# Tuning a nanobody against Rof

The target is the bacterial transcriptional antiterminator Rof.

Target sequence: MVKEADGYQPIDCALHDELLARATLRRPVELSYLDEANEERTVRGRIVDVFARDRAEYLRLEGGLEVRLDKLTRLDGEKVR

Starting nanobody, numbered sequentially along the chain: QVQLVESGGGLVQAGGSLRLSCAASGISFSILTMAWYRQDPGKQRALVARIGLGGFADYDDSVKGRFTISRDNAKNTVHLQMNSLKPEDTAVYYCNATRLKGLAEYWGQGTQVTVSS

The two are predicted to dock like this:
């Protein structure tokens, strides 16, 4: 029925709460994440959505970029992994 | 106890419209990703539309432009507006919720949609 995301590891609850708070406040954030080639990328923007898909959790930035939450490496300069 | 209750199904002629509703209780709607699935006899449930907390929707290609998913967080409801219905849209439609922080999944009982030619 639903395809599961490969290897998704749930993030800790504190980080999850910080992401939801930032999405609610609609303030720009800087985040770093590992892309599909496992290279770290950094982007700025507002989080416009947080959602579940295929047994994984994602955020969406303005502009359309989606980031799987377990690929995040930094939030506003602080390591989250 | 988490419950999802669908309504709005029924019989409609091709080209017509229906609006499905799903009411959620027993859990905060603000942590749910909501979706509609449909199931043809003898087949697995297939995604029709999904909507995240921020209101961004994704659709199966077969319904893009005809169906619209929406959510009302204040009323704990999600809707599927189905326009330009075709006989191929005949199915049981299920409301689905996936909880953030744990990915627990919940299903409604299903509502029958039948589109006659």
């Amino acid at each position: 029925m639903v395809k599961e995301a490969d290897g998704y590891q749930p993030i800790d609850c504190a980080l999850h709460d910080e992401l939801l708070a930032r999405a609610t406040l609609r303030r720009p954030v800087e985040l770093s994440y590992l892309d599909e080639a496992n290279e770290e990328r950094t982007v700025r923007g507002r989080i416009v959505d947080v959602f579940a898909r295929d047994r994984a959790e994602y955020l969406r930035l303005e502009g359309g970029l989606e980031v799987r939450l377990d690929k995040l490496t930094r939030l506003d300069g602080e390591k989250v992994r | 106890q988490v419950q999802l209750v669908e309504s709005g199904g029924g019989l409609v002629q091709a080209g017509g419209s229906l609006r499905l509703s799903c009411a959620a209780s027993g859990i905060s709607f603000s942590i749910l990703t909501m979706a509609w699935y449909r199931q043809d006899p003898g087949k697995q449930r297939a995604l029709v539309a999904r909507i995240g907390l921020g209101g961004f929707a994704d659709y199966d290609d077969s319904v893009k432009g005809r169906f619209t998913i929406s959510r009302d967080n204040a009323k704990n409801t999600v809707h599927l507006q189905m326009n330009s219905l075709k006989p191929e849209d005949t199915a049981v439609y299920y409301c689905n919720a996936t909880r953030l922080k744990g990915l627990a999944e919940y299903w409604g009982q299903g509502t029958q949609v039948t589109v006659s030619s």

Every structure and binding effect here is a computer prediction, not a measurement.

## 1. Positions 30, 54 and 104

The first mutant swaps the binder's serine 30 to glycine, glycine 54 to isoleucine and alanine 104 to valine, and is a better predicted binder. In CDR2, Ile54 keeps the backbone hydrogen bond to target Asp49 and adds nonpolar contact with that residue and Ala23. Val104 reaches target Val2, while position 30 makes no lasting contact. The extra packing plausibly helps, though no swap is isolated. All three enter the baseline.

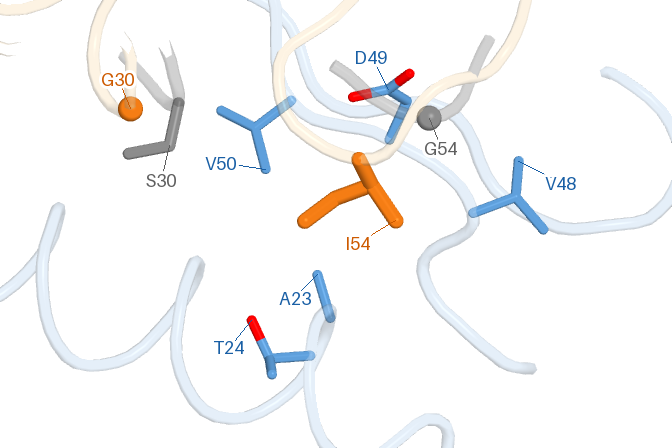
Glycine 54 to isoleucine and serine 30 to glycine, with target Ala23 and Asp49; old side chains are gray, new ones orange and target residues blue. In every panel, a dashed line is a polar contact in that particular model; the text counts only contacts that most of the models share.

## 2. Positions 33, 54 and 102

Changing threonine 33 to histidine, isoleucine 54 to leucine and glycine 102 to alanine is predicted to be deleterious. In CDR1, His33 rests against target Phe51 and Ala52 but lacks threonine's hydrogen bond to the Ala52 backbone. That loss may outweigh Leu54's added contact with target Leu20. Ala102 makes no stable contact. The baseline stays.

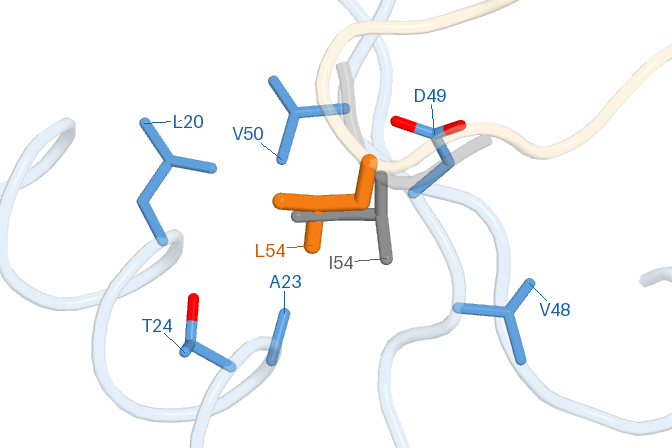
Isoleucine 54 to leucine, with target Leu20, Ala23 and Asp49.

## 3. Positions 50, 52 and 53

Swapping arginine 50 to tyrosine, glycine 52 to asparagine and leucine 53 to methionine gives a large predicted loss. The mutant cannot be placed reliably, so its contacts are unknown. In the baseline, binder Gly52 skims the target strand from Asp49 to Phe51, and Leu53 makes backbone hydrogen bonds to it. A side chain at 52 might disturb this pairing.

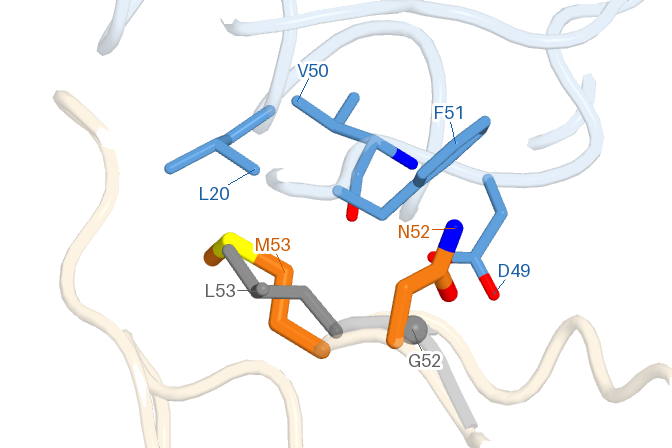
Leucine 53 to methionine and glycine 52 to asparagine, overlaid on the baseline pose, with target Leu20, Asp49, Val50 and Phe51.

## 4. Positions 53, 54 and 100

With leucine 53 to phenylalanine, isoleucine 54 to arginine and leucine 100 to methionine, the mutant is a poorer predicted binder. Phe53 preserves leucine's contacts. Arg54 hydrogen-bonds to the target's Ala23 backbone but brings positive charge near its Arg26. In CDR3, Met100 trades target Ala52 and Glu57 for His16 and Val50. Either the repulsion or the repacking could be responsible.

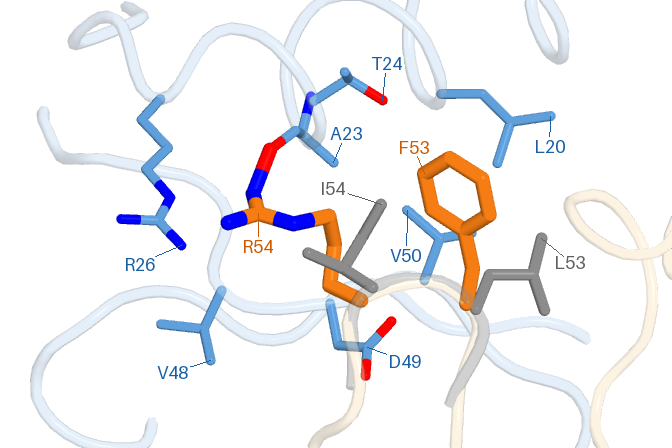
Isoleucine 54 to arginine and leucine 53 to phenylalanine, with target Leu20, Ala23, Arg26 and Asp49.

## 5. Position 103

Leucine 103 to methionine alone is computed to be unfavorable. Both side chains lie along target Arg55, Ala56 and Glu57, but methionine gives up Tyr8 for Ala52. In this pose, branched leucine seems to fit better than a flexible, linear chain.

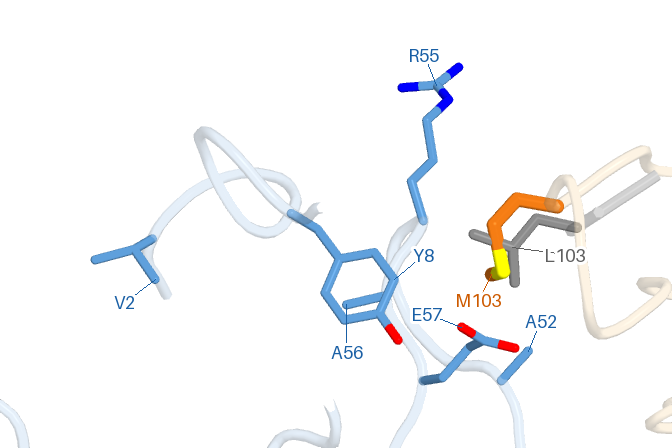
Leucine 103 to methionine, with target Tyr8, Ala52, Arg55 and Glu57.

## 6. Position 50

A predicted loss follows from arginine 50 to lysine. Either residue lies against target Arg53 despite their like charges, and lysine also touches Phe51. The contacts give no clear explanation, although arginine's flat guanidinium group can stack on another arginine in a way lysine cannot.

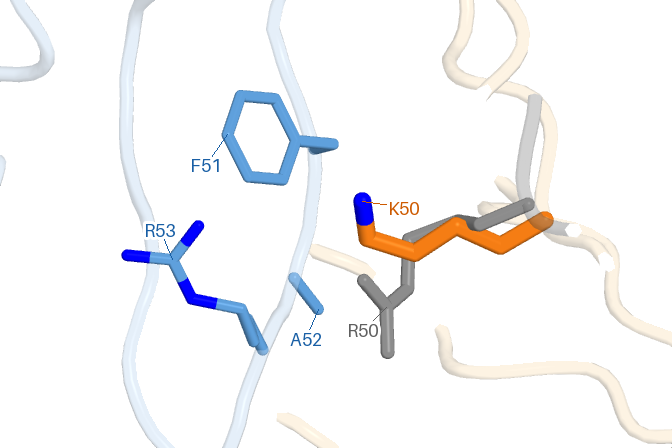
Arginine 50 to lysine, with target Phe51, Ala52 and Arg53.

## 7. Positions 52, 100 and 102

Together, glycine 52 to histidine, leucine 100 to lysine and glycine 102 to leucine are predicted to be strongly deleterious. No dependable binding geometry emerges. Histidine may crowd the target strand, and lysine would put a charge where binder Leu100 covers target Phe51, Ala52 and Glu57. Their effects cannot be separated.

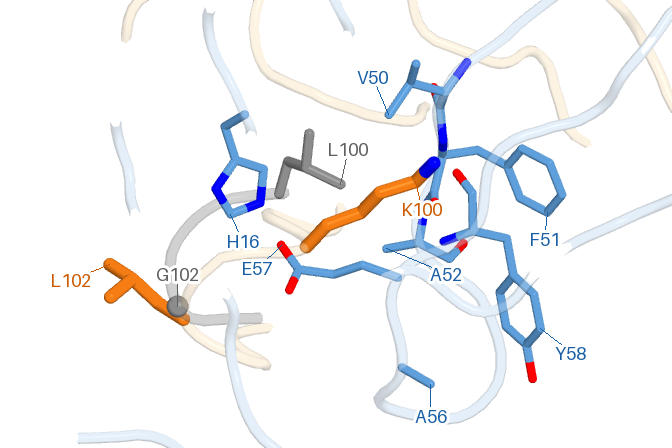
Leucine 100 to lysine and glycine 102 to leucine, overlaid on the baseline pose, with target Phe51, Ala52 and Glu57.

## 8. Positions 54, 56 and 101

Swapping isoleucine 54 to glycine, phenylalanine 56 to glycine and lysine 101 to isoleucine makes a much poorer predicted binder, whose placement is uncertain. The mutant removes side chains that cover target Ala23, Val48, Asp49 and Arg60, along with binder Lys101's salt bridge to target Asp17. The combination may leave too little to hold the binder, without implying that each side chain is essential.

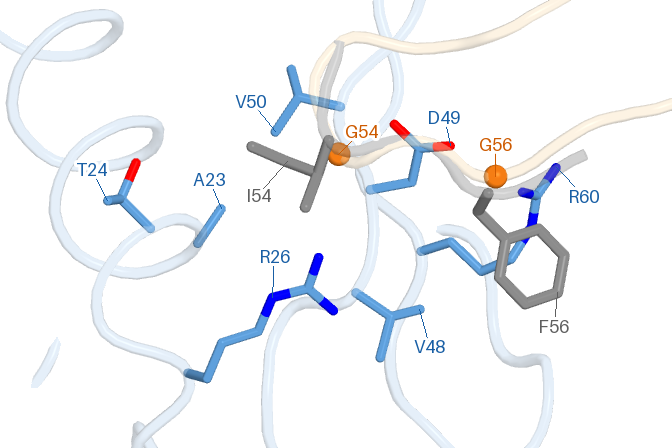
Isoleucine 54 and phenylalanine 56 to glycine, with target Ala23, Val48, Asp49 and Arg60.

## 9. Positions 53, 102 and 103

The combination of leucine 53 to phenylalanine, glycine 102 to methionine and leucine 103 to tyrosine is computed to be highly unfavorable. There is no trustworthy complex to inspect. Phe53 retained its contacts in mutant 4, so suspicion falls on the added CDR3 bulk, where Leu103 normally meets target Tyr8 and Arg55.

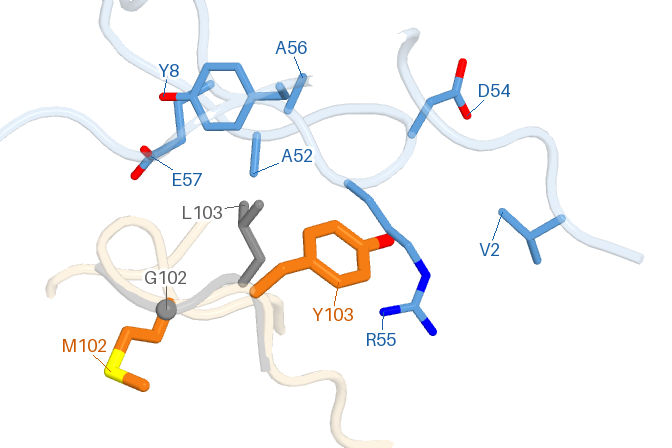
Leucine 103 to tyrosine and glycine 102 to methionine, with target Val2, Tyr8 and Arg55.

## 10. Position 54

Isoleucine 54 to serine is predicted to be deleterious. Serine still touches target Asp49 and keeps the backbone hydrogen bond, but no longer reaches Ala23. This isolated swap suggests that isoleucine contributes by spanning the gap between the target's strand and helix.

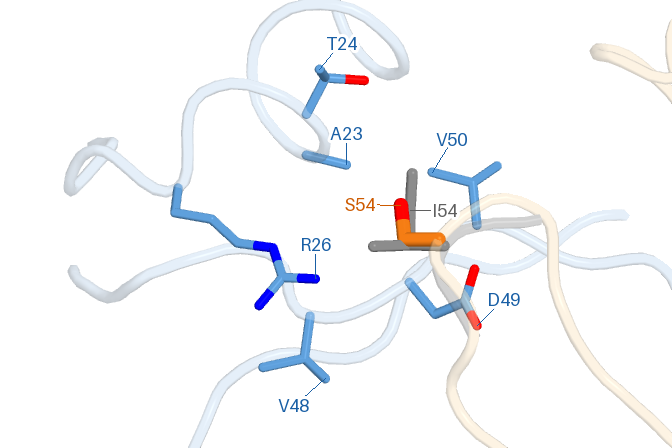
Isoleucine 54 to serine, with target Ala23 and Asp49.

## 11. Position 52

On its own, glycine 52 to proline produces a large predicted loss and leaves the binding mode unresolved. Proline adds bulk, restricts the backbone and removes an amide hydrogen. Any of these could upset the binder's close approach to target Asp49, Val50 and Phe51.

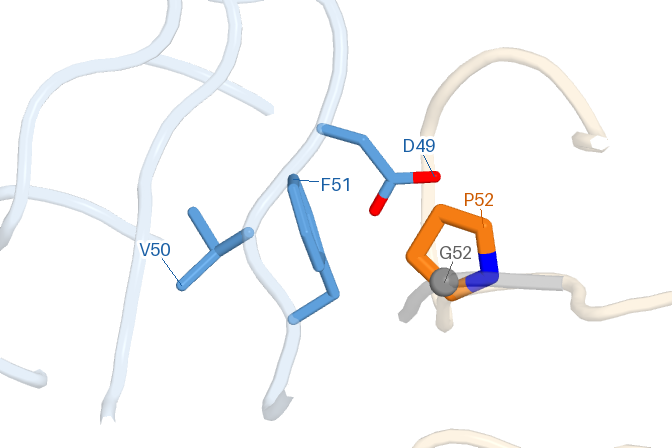
Glycine 52 to proline, overlaid on the baseline pose, with target Asp49, Val50 and Phe51.

## 12. Positions 29, 56 and 101

Swapping phenylalanine 29 to leucine, phenylalanine 56 to glycine and lysine 101 to serine brings a large predicted gain. The binder shifts on the target. Ser101 gives up lysine's salt bridge to target Asp17 but hydrogen-bonds to the backbones of Ile11 and Cys13, and its own backbone bonds to Glu57. A small hydroxyl group suits such a close approach to a loop, whereas mutant 8's isoleucine could offer no side-chain bonds.

Gly56 loses phenylalanine's packing but keeps the backbone bond to target Asp49, while binder Ile54 gains contact with Leu20 and Val48. Leu29 has no persistent target contact. Gly56 also appears in mutant 8, so its effect is unclear. The three swaps join the baseline as a set.

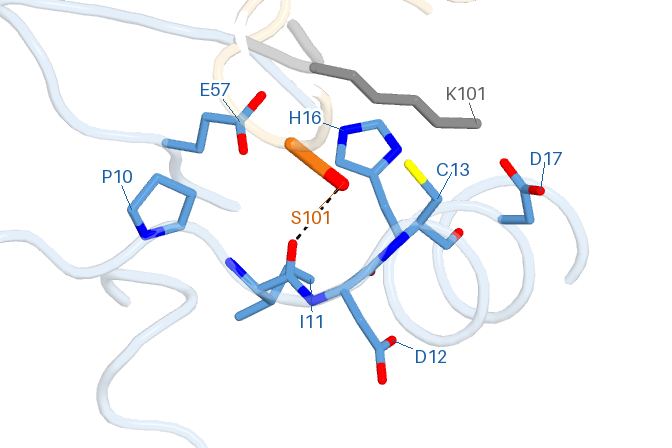
Lysine 101 to serine, with target Ile11, Cys13, His16, Asp17 and Glu57.

## 13. Position 98

Threonine 98 to leucine is computed to be favorable. Both residues touch target Ala52, whose methyl group probably suits the larger, nonpolar leucine. Binder Arg99 also gains a hydrogen bond to the target's Cys13 backbone, while binder Asp58 loses its salt bridge to Arg60, so the benefit may be partly indirect. Leu98 joins the baseline.

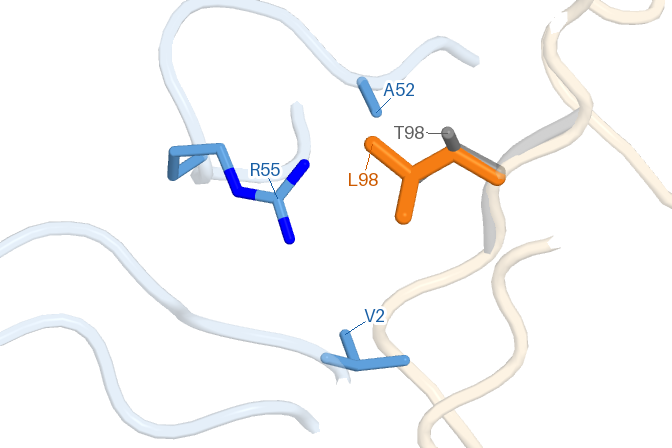
Threonine 98 to leucine, with target Val2, Ala52 and Arg55.

## 14. Positions 98, 100 and 103

The mutant with leucine 98 to tyrosine, leucine 100 to phenylalanine and leucine 103 to isoleucine is a far poorer predicted binder. Tyr98 adds contact with target Arg55, and Ile103 loses a faint one with Pro10. Baseline Leu100 nestles among target Tyr8, Pro10, Arg55, Ala56 and Glu57, but Phe100 instead meets His16, Val50 and Leu69. Binder Arg99 loses its hold on Cys13, His16 and Asp17. The aromatic rings may be forcing CDR3 to rearrange.

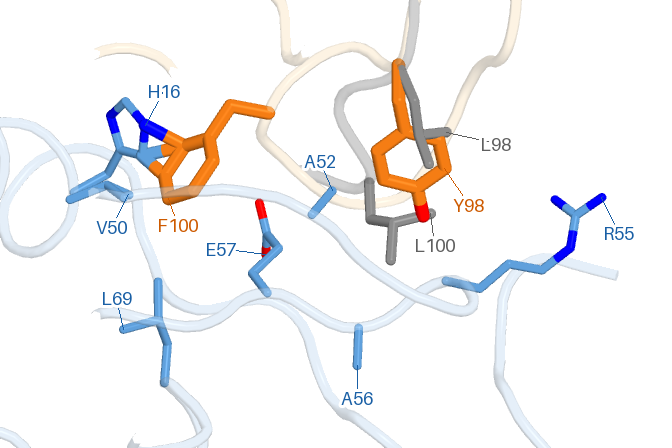
Leucine 100 to phenylalanine and leucine 98 to tyrosine, with the baseline overlaid on the mutant's pose and target His16, Val50, Ala52 and Arg55.

## 15. Positions 54, 99 and 103

Swapping isoleucine 54 to glutamine, arginine 99 to asparagine and leucine 103 to phenylalanine yields a predicted loss. Gln54 retains the packing and adds a hydrogen bond to target Thr24, while Phe103, like leucine, only brushes Pro10. The short, neutral Asn99 forfeits the salt bridge to target Asp17 and the bond to Cys13. Binder Ser101 also loses bonds to Asp12 and Cys13, making this weakened network the likeliest cause.

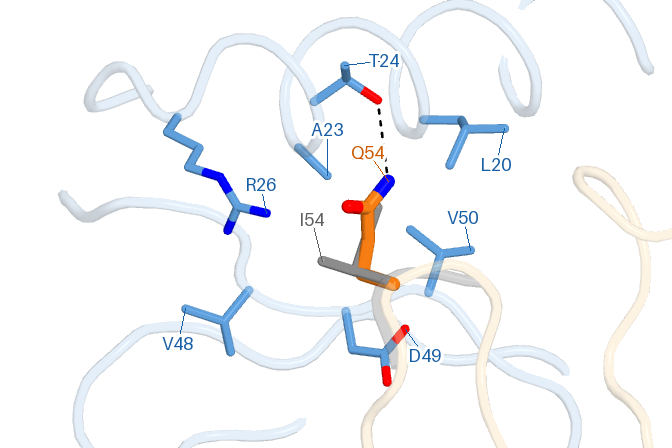
Isoleucine 54 to glutamine, with target Leu20, Ala23, Thr24 and Asp49.

## 16. Positions 52, 56 and 104

Changing glycine 52 to methionine, glycine 56 to arginine and valine 104 to isoleucine is predicted to be strongly deleterious. Met52 presses against target Asp49 and Phe51, which glycine merely grazes. Arg56 loses the backbone bond to Asp49 and sits beside the like charge of target Arg60. Position 104 makes no lasting contact either way. Crowding and repulsion are both plausible causes.

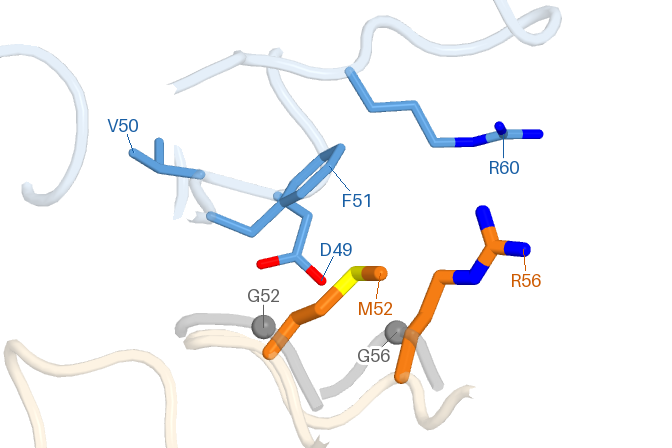
Glycine 52 to methionine and glycine 56 to arginine, with target Asp49, Phe51 and Arg60.

## What Rof wants from a binder

The best design is mutant 13, a far better predicted binder than the start, with a confidently modelled interface. It carries Leu29, Gly30, Ile54, Gly56, Leu98, Ser101 and Val104.

Final sequence: QVQLVESGGGLVQAGGSLRLSCAASGISLGILTMAWYRQDPGKQRALVARIGLIGGADYDDSVKGRFTISRDNAKNTVHLQMNSLKPEDTAVYYCNALRLSGLVEYWGQGTQVTVSS

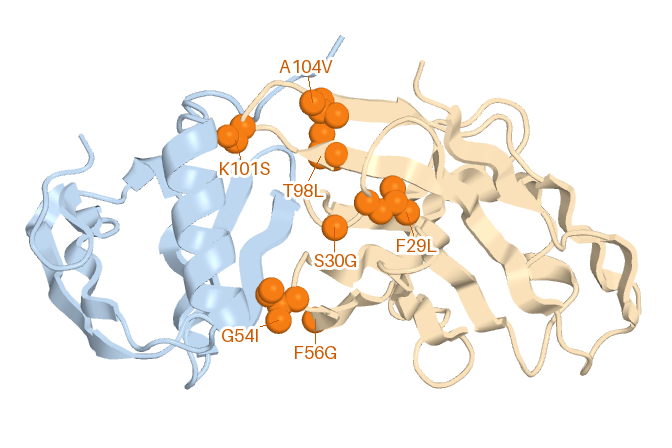
The final complex, with the target pale blue, the binder pale orange and side chains that differ from the start as orange spheres.

The predictions favor a CDR2 whose backbone, at positions 53, 54 and 56, hydrogen-bonds to the target strand at Asp49 and Val50. They favor glycine at binder position 52, hydrophobic Leu53 and Ile54 against target Leu20 and Ala23, and arginine over lysine at 50. Binder Thr33 and Leu98 supply a hydrogen bond and nonpolar cover, respectively, for target Ala52.

In CDR3, the favored arrangement has positively charged Arg99 paired with target Asp17, aliphatic Leu100 between Tyr8, Pro10 and the Arg55–Glu57 stretch, and small, polar Ser101 bonded to the backbone from Ile11 to Cys13.

The predictions argue against any added side chain at binder position 52, serine at 54 and methionine at 103. More tentatively, since these swaps come only in combinations, they disfavor aromatic bulk at 98 and 100 and new positive charges near target Arg26 or Arg60.